Minibinder variants against a Bacteroidota dehydrogenase

The target was a dehydrogenase from Bacteroidota: MVTFLLIALLSCSSQGNKAQTTTTMETIQTDSAAIAYALEEIYFKGIYEGNIDLLTRIFHPGTLLFGDVKGQPYAKTLEVYLDGVKNRQSPKDSGKPFKGTILNIKAVNSIAIAEVSVKMYDFDYHEFLSFHRIDGKWLIVNKMISDTNK

The starting design was a 65-residue minibinder: MTDSEFLEEKKEGIKKFLRFLIKMIRALKKILQKFPGSPEARLLIKQVDIHVAFFQRDIETLNAL

Predicted starting complex, target first:
């Protein structure tokens, strides 16, 4: 059944010709590439710069952020999270090392997950992100984090 | 591995992740319920309930694919 996202048999004439002959495997890889682009060019860059406009573009407004930081429970709405980003010194302005790394992406239809590592200041975050494709854009709908510092 | 088997592995990977996520979100709710006087905790509990239902529907969607 789903193998046939070969429902690319639909061969939509409004799309690029070569891309329209691609298999289900290539379509899945294209979704992963779109998510990777959003993670690199919007999410990591947004965190690095403390850029609220970028971060607002990748987060769904209803996103829940939770996990632990320094052994303490962590839970925030998106609004509270963005206010915190706005009111802290960004990693860029701090001059301290920053590195975002994509560990895993899986996407099926409009549902996706990603695992990433974000190293900033003295923190080493392992992050579990849930994505949905909404109006053609991959948006984060949930962020779970763990501080993996020794 | 066939395309069908690859897709099935992806669906299963996402479902395992979402089940784990729901478990953690429910654990968060139990912690938040210890602070009933906190407006922030009450707001977060509402969002937790919405998220659990949302991700349970995602699992059902993946099961149906």
């Amino acid at each position: 059944m789903v193998t046939f996202l070969l429902i690319a048999l639909l061969s939509c004439s409004s799309q690029g010709n070569k891309a329209q002959t691609t298999t289900t495997m290539e379509t899945i890889q294209t979704d992963s590439a779109a998510i990777a682009y959003a993670l690199e060019e919007i999410y990591f860059k947004g965190i690095y710069e403390g850029n609220i406009d970028l971060l607002t573009r990748i987060f769904h407004p209803g996103t829940l952020l939770f996990g632990d930081v320094k052994g303490q429970p962590y839970a925030k709405t998106l609004e509270v999270y963005l206010d915190g980003v706005k009111n802290r010194q960004s990693p860029k302005d701090s001059g301290k090392p920053f590195k975002g790394t994509i560990l895993n992406i899986k996407a099926v239809n409009s549902i996706a997950i990603a695992e990433v590592s974000v190293k900033m200041y003295d923190f080493d975050y392992h992050e579990f992100l849930s994505f949905h494709r909404i109006d053609g854009k991959w948006l984060i709908v949930n962020k779970m984090i763990s501080d993996t510092n020794k | 591995m066939t395309d069908s088997e690859f897709l099935e592995e992806k669906k299963e990977g996402i479902k395992k992740f979402l089940r784990f996520l729901i478990k953690m979100i429910r654990a968060l709710k139990k912690i938040l319920q210890k602070f009933p006087g906190s407006p922030e905790a009450r707001l977060l509990i509402k969002q937790v309930d919405i998220h659990v239902a949302f991700f349970q529907r995602d699992i059902e969607t993946l099961n149906a694919l």

All structures and binding changes described here were computed predictions, and none was checked by experiment.

The first mutant carried Leu65Asn, at the binder's C-terminus, and scored far below the starting design, which remained the baseline. The leucine had only grazed target Val108 and Asn109, yet with asparagine the binder could not be placed reliably. So light a contact did not explain so large a loss.

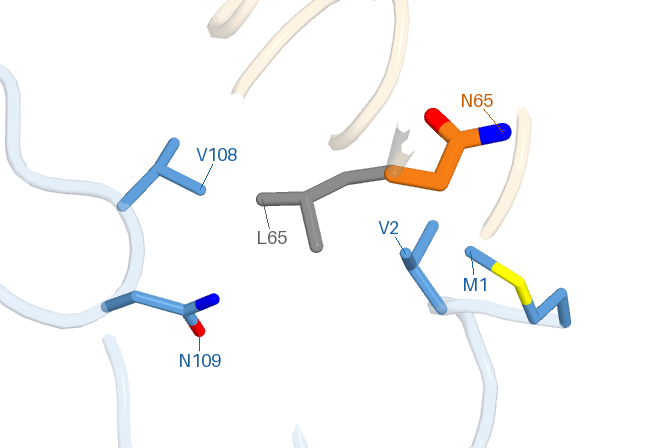
Leu65Asn overlaid on the baseline pose, with the old side chain gray, the new one orange and target residues, including Val108 and Asn109, blue. These views use one predicted model apiece and draw its polar contacts as dashes; the text counts only contacts that most of the models share.

With Ile25Leu, in the first helix, predicted affinity fell sharply. The isoleucine had rested against target Phe66, and the mutant had no dependable binding mode. Leucine is equally large and hydrophobic but branches farther from the backbone, so shape presumably mattered in this background.

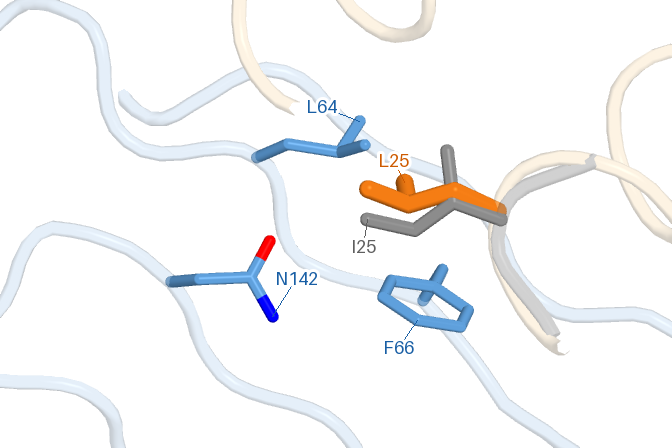
Ile25Leu on the baseline pose, beside target Leu64, Phe66 and Asn142.

The next mutant combined Leu7Ile, Lys11Leu, Phe17Met and Leu21Trp along the first helix, and the modelled interface deteriorated badly. Binder Leu7 and Lys11 had met target Val108, Phe17 had covered target Ile113, Phe128 and Leu129, and Leu21 had touched target Met144. The bulky tryptophan may have crowded this surface, but no single substitution could be blamed.

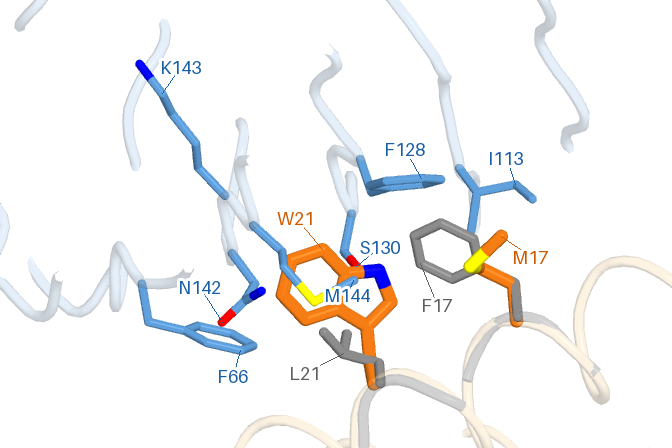
Leu21Trp and Phe17Met on the baseline pose, near target Ile113, Phe128 and Met144.

Ser4Tyr, early in the first helix, was predicted to diminish binding greatly. The serine had made no persistent contact with the target, and the tyrosine mutant gave no trustworthy complex, so the contacts offered no explanation.

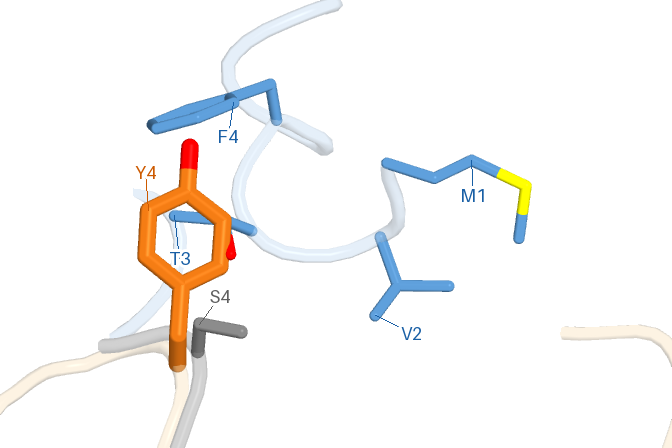
Ser4Tyr on the baseline pose, with target Met1 through Phe4.

Together, Leu7Ile, Gly13Asp, Leu44Glu and His51Leu scored far below the baseline. His51, in the binder's second helix, had hydrogen-bonded to the target's Gly62 backbone and Asn142, which a leucine side chain cannot do. The two new acids replaced residues lying near target Lys106 and Ala75. Lost hydrogen bonds and buried charge were both plausible causes, but could not be separated.

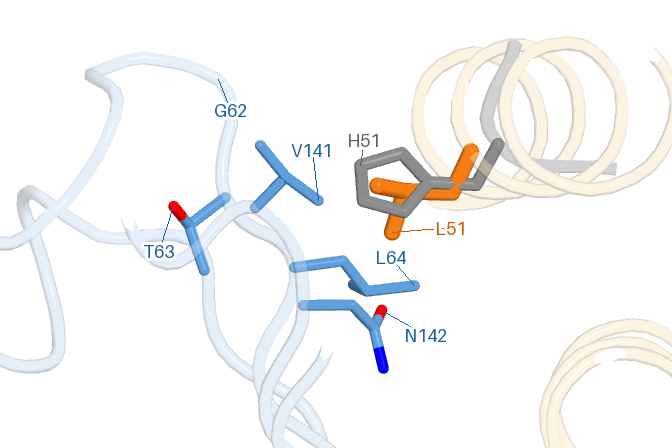
His51Leu on the baseline pose, among target Gly62, Thr63, Leu64 and Asn142.

Leu65Tyr was expected to reduce affinity severely. The leucine's glancing contact with target Val108 and Asn109 gave way to an uncertain complex. A large aromatic had now fared as poorly at the terminus as a small amide, for reasons the contacts did not reveal.

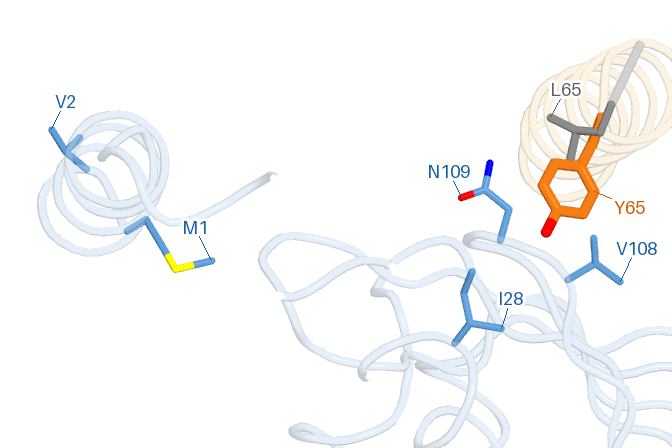
Leu65Tyr with target Ile28, Val108 and Asn109.

For Lys10Leu, in the first helix, predicted affinity fell steeply. The lysine had lain against Ile28 on a target helix, while the leucine mutant found no convincing position. Despite that hydrophobic neighbour, the site may have suited a flexible side chain with a polar tip.

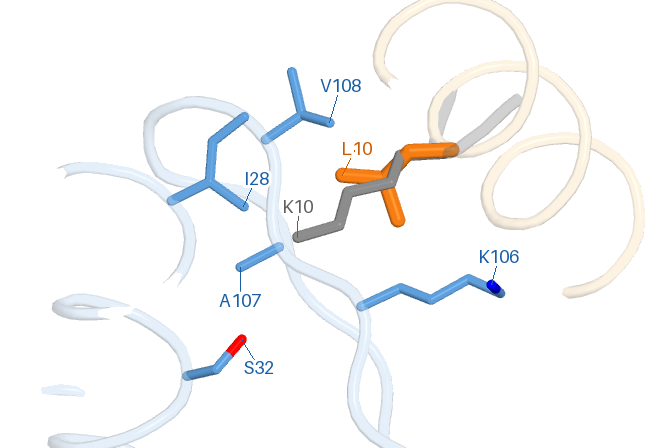
Lys10Leu on the baseline pose, near target Ile28, Lys106 and Val108.

With Leu44Glu alone, in the second helix, the modelled interface deteriorated drastically. The leucine had covered Ala75 on a target strand, and no reliable arrangement survived its replacement. Alanine's methyl group cannot compensate a carboxylate for lost water, so this spot probably needed a nonpolar partner.

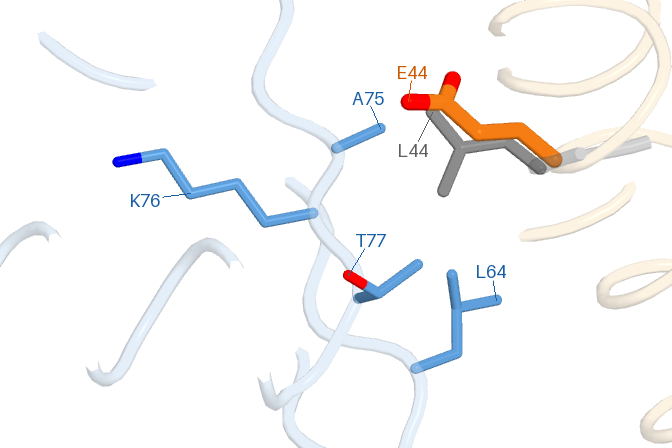
Leu44Glu on the baseline pose, facing target Leu64, Ala75, Lys76 and Thr77.

A mutant bearing Ile14Ala, Leu18Gly, Leu43Arg and Leu65Gly scored far below the baseline. Of the four binder residues, only Ile14 had been well engaged, against target Lys106, Ala107, Val108 and Ile113. Alanine may have left a gap there, and glycine at position 18 may have loosened the helix, though neither was tested alone.

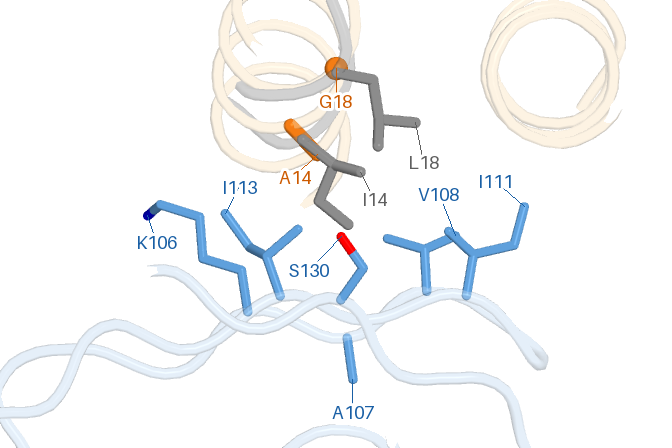
Ile14Ala and Leu18Gly on the baseline pose, with target Val108, Ile113 and Ser130.

Leu21Val, in the first helix, was predicted to diminish binding markedly. The leucine had reached target Met144, whereas the mutant's placement was unresolved. Valine is shorter and less comfortable in a helix, and either property could have contributed.

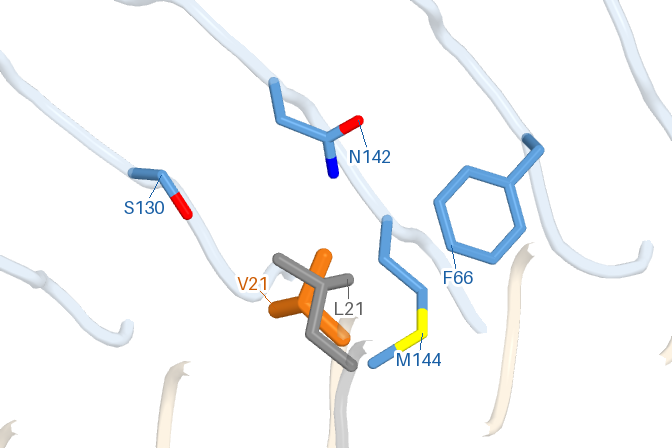
Leu21Val on the baseline pose, near target Phe66, Asn142 and Met144.

When Phe54Glu was introduced into the second helix, predicted affinity fell a long way. The phenyl ring had leaned on target His132, and the glutamate mutant had no well-defined complex. An acid can pair with histidine, but nonpolar contact apparently mattered more here.

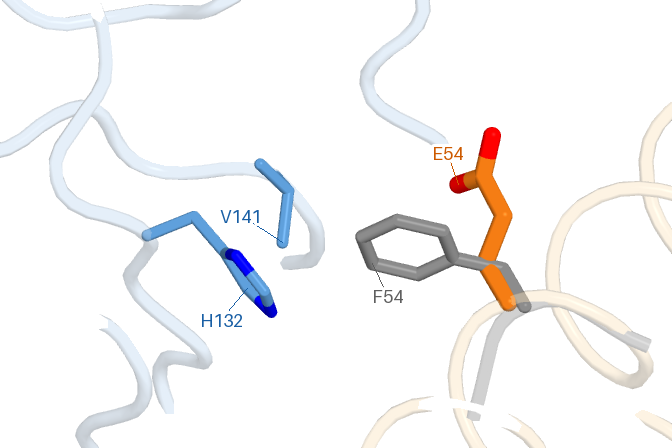
Phe54Glu on the baseline pose, beside target His132 and Val141.

Phe55Glu, one residue along, was expected to reduce affinity greatly. This ring had lain across target Ser130, Val141 and Asn142, and without it the binder had no settled position. Although that patch is partly polar, a charged group was probably a poor replacement for a broad, flat cover.

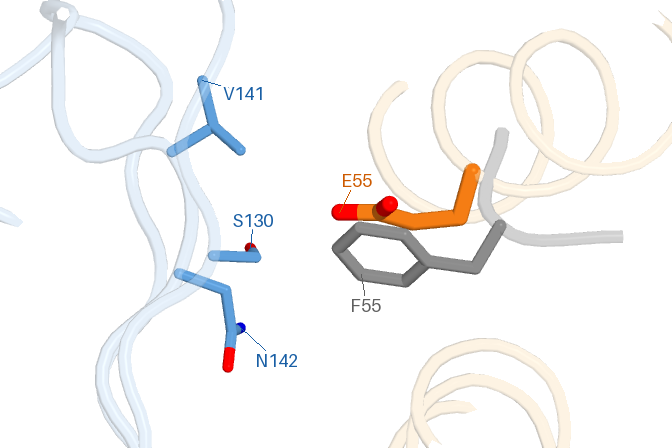
Phe55Glu with target Ser130, Val141 and Asn142.

With Asp58Tyr, a turn farther down the helix, the modelled interface deteriorated severely. The aspartate had touched target Ile111 and hydrogen-bonded to target His132. The tyrosine's contacts could not be assigned, but it likely gave up that short polar link while adding awkward bulk.

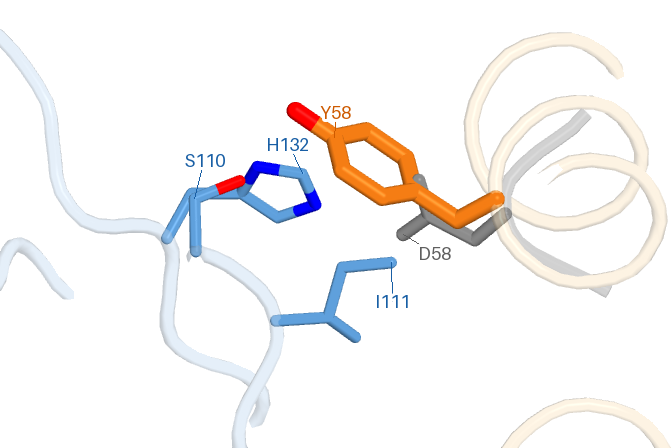
Asp58Tyr on the baseline pose, near target Ser110, Ile111 and His132.

The combination of Phe6Val, Ile14Phe, Phe54Thr and Leu65Tyr scored far below the baseline. It removed the binder's rings from target Met25 and Ile28 (position 6) and His132 (position 54), and enlarged the closely surrounded residue 14. Since Leu65Tyr had been very costly by itself, this said little about the other three.

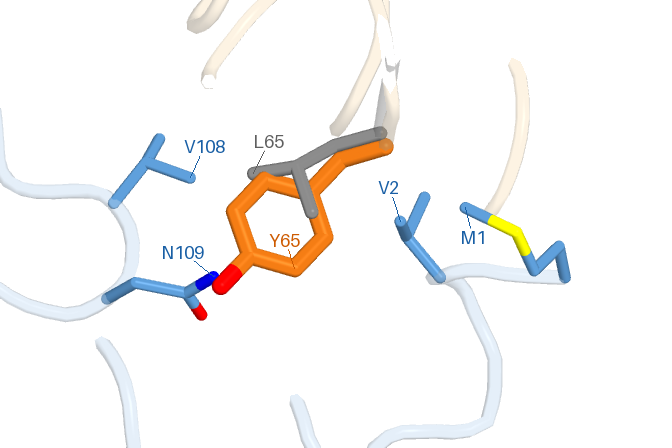
Leu65Tyr from the combined mutant on the baseline pose, near target Val108 and Asn109.

Asp3Tyr, Phe6Tyr, Lys11Phe and Asp58Ser were jointly predicted to diminish binding substantially. The first three added aromatic bulk at positions that had faced target Met25, Ile28 and Val108, while serine replaced the carboxylate bonded to target His132. With no credible model of the complex, their shares of the loss stayed unknown.

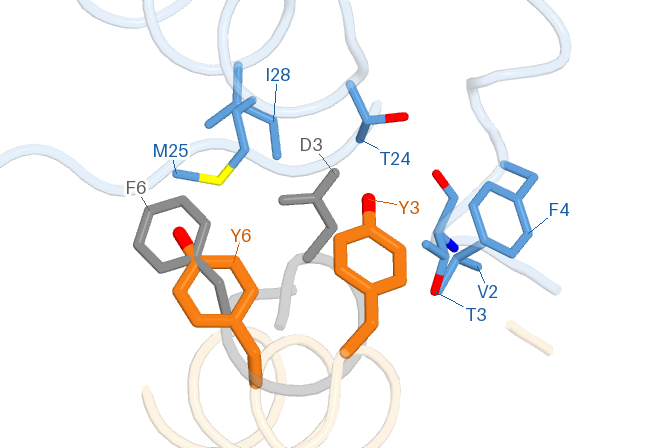
Asp3Tyr and Phe6Tyr on the baseline pose, beside target Thr24, Met25 and Ile28.

In the mutant with Phe6Asp, Lys10Met, Phe55Leu and Leu62Phe, predicted affinity fell heavily, leaving the starting design as the baseline. Aspartate put a charge where a ring had met target Met25 and Ile28. Binder residue 55 shrank over target Val141, and residue 62 grew beside target Val108 and Ile111. Any of these, or the loss of the lysine, might have unsettled the complex.

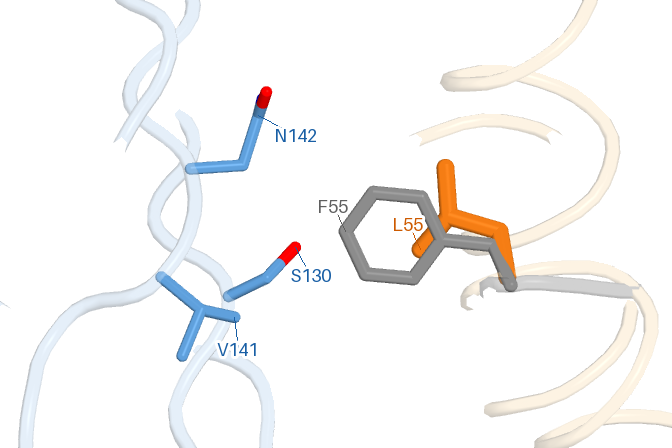
Phe55Leu on the baseline pose, with target Ser130, Val141 and Asn142.

With Leu44Phe, the modelled interface improved greatly, and this mutant became the baseline. Where leucine had reached only target Ala75, phenylalanine also met target Leu64, Phe66 and Lys76. The larger ring seemed to fill a mostly hydrophobic space between the strands, consistent with glutamate's poor showing there. Elsewhere, binder Phe17, Ile25 and Glu40 gained contacts with target Met144, Leu64 and Val80, respectively, while binder Phe6 parted from target Ile28 and binder Leu21 from target Met144.

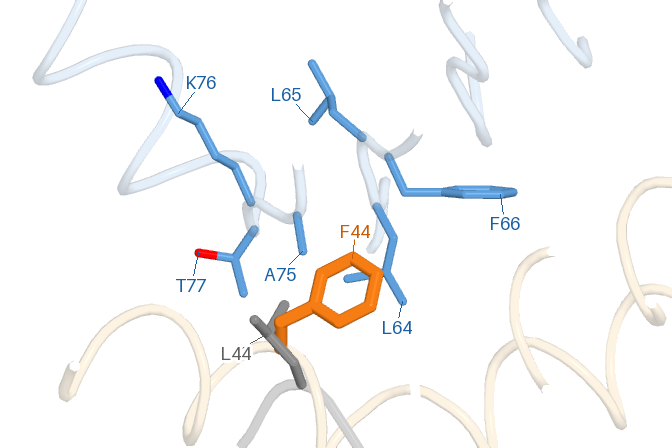
Leu44Phe among target Leu64, Phe66, Ala75 and Lys76.

Adding Phe54Met left predicted affinity essentially unchanged, so the baseline kept Leu44Phe alone. Methionine lay against target His132 and Val141 just as the ring had, with some reshuffling of contacts around binder Leu21 and Met24. Taken with Phe54Glu, this suggested that the position needed nonpolar bulk but not necessarily a ring.

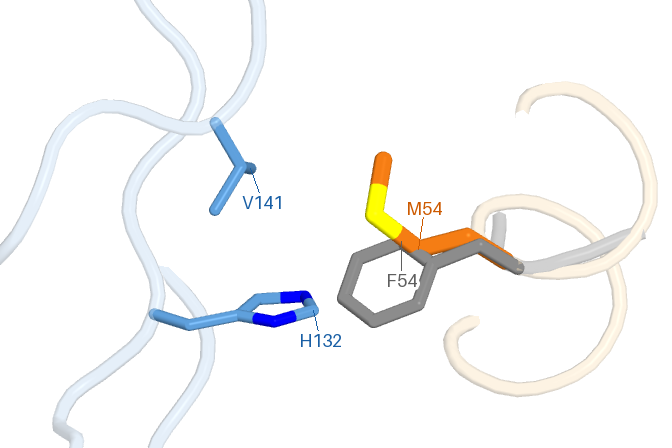
Phe54Met beside target His132 and Val141.

Lys10Gln, Phe17Thr, Ile25Leu and Phe54Met were together expected to enhance affinity over the Leu44Phe baseline, and all four were kept. Lysine had touched only target Val108 in that baseline, whereas glutamine also met target Ile28 and Lys106 and hydrogen-bonded to the Ala107 backbone, a natural partner for an amide. Binder Thr17 held target Ile113 and Phe128 but lost Met144, binder Leu25 held target Phe66 but lost Leu64, and Met54 preserved the ring's contacts.

Beyond the substituted sites, binder Asp3, Phe6 and Phe20 picked up target Thr24, Ile28 and Phe128, respectively, while binder Ile14 and Leu21 shed some contacts. The new hydrogen bond was a plausible source of the gain, but no mutant isolated it. Ile25Leu, so costly alone, was tolerated here, perhaps because binder Phe44 now supported the same region.

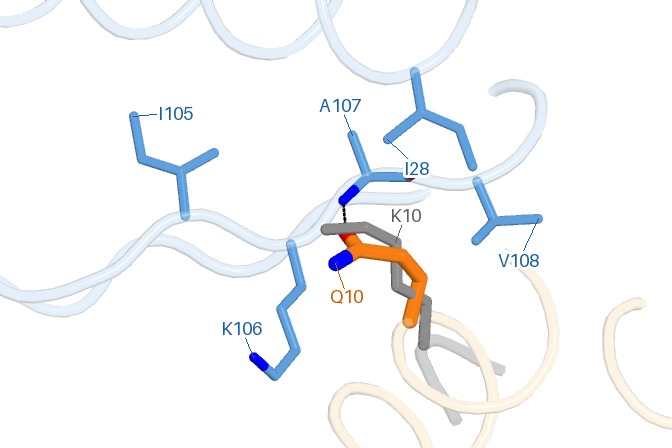
Lys10Gln with target Ile28, Lys106, Ala107 and Val108.

The best design overall thus carried Lys10Gln, Phe17Thr, Ile25Leu, Leu44Phe and Phe54Met, and it scored far above the start with a confidently modelled interface.

Its sequence was: MTDSEFLEEQKEGIKKTLRFLIKMLRALKKILQKFPGSPEARLFIKQVDIHVAMFQRDIETLNAL

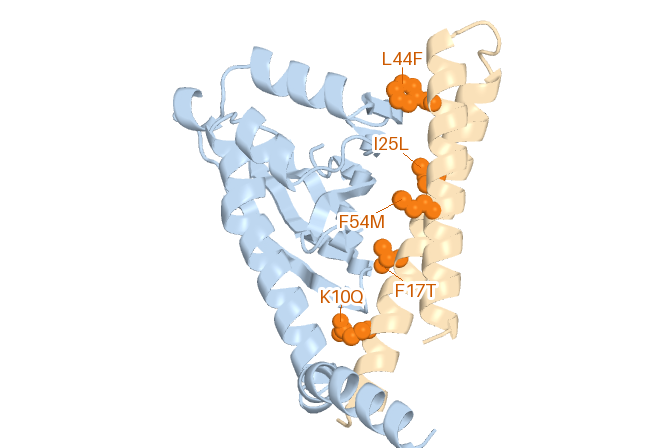
The final complex, with the target pale blue, the binder pale orange and the side chains that differ from the start as orange spheres.

The predictions favored a binder that covered the target's strands with hydrophobic side chains and added a few well-placed hydrogen bonds. The clearest preference was for phenylalanine at binder position 44, over target Leu64 and Ala75. They also favored leucine at 21 against target Met144, phenylalanine at 55 over target Ser130 and Asn142, and phenylalanine or methionine at 54 with aspartate at 58 around target His132. Binder Ile14 against target Val108, and the hydrogen-bonding Gln10 and His51, were supported only by contacts and combined mutants.

The substitutions to avoid, on these predictions, were glutamate at 44, 54 or 55, valine at 21, leucine at 10, tyrosine at 4 or 58, and asparagine or tyrosine at 65. All were judged in the starting background, and position 25 showed that a substitution disfavored there could be accommodated once other parts of the interface had changed.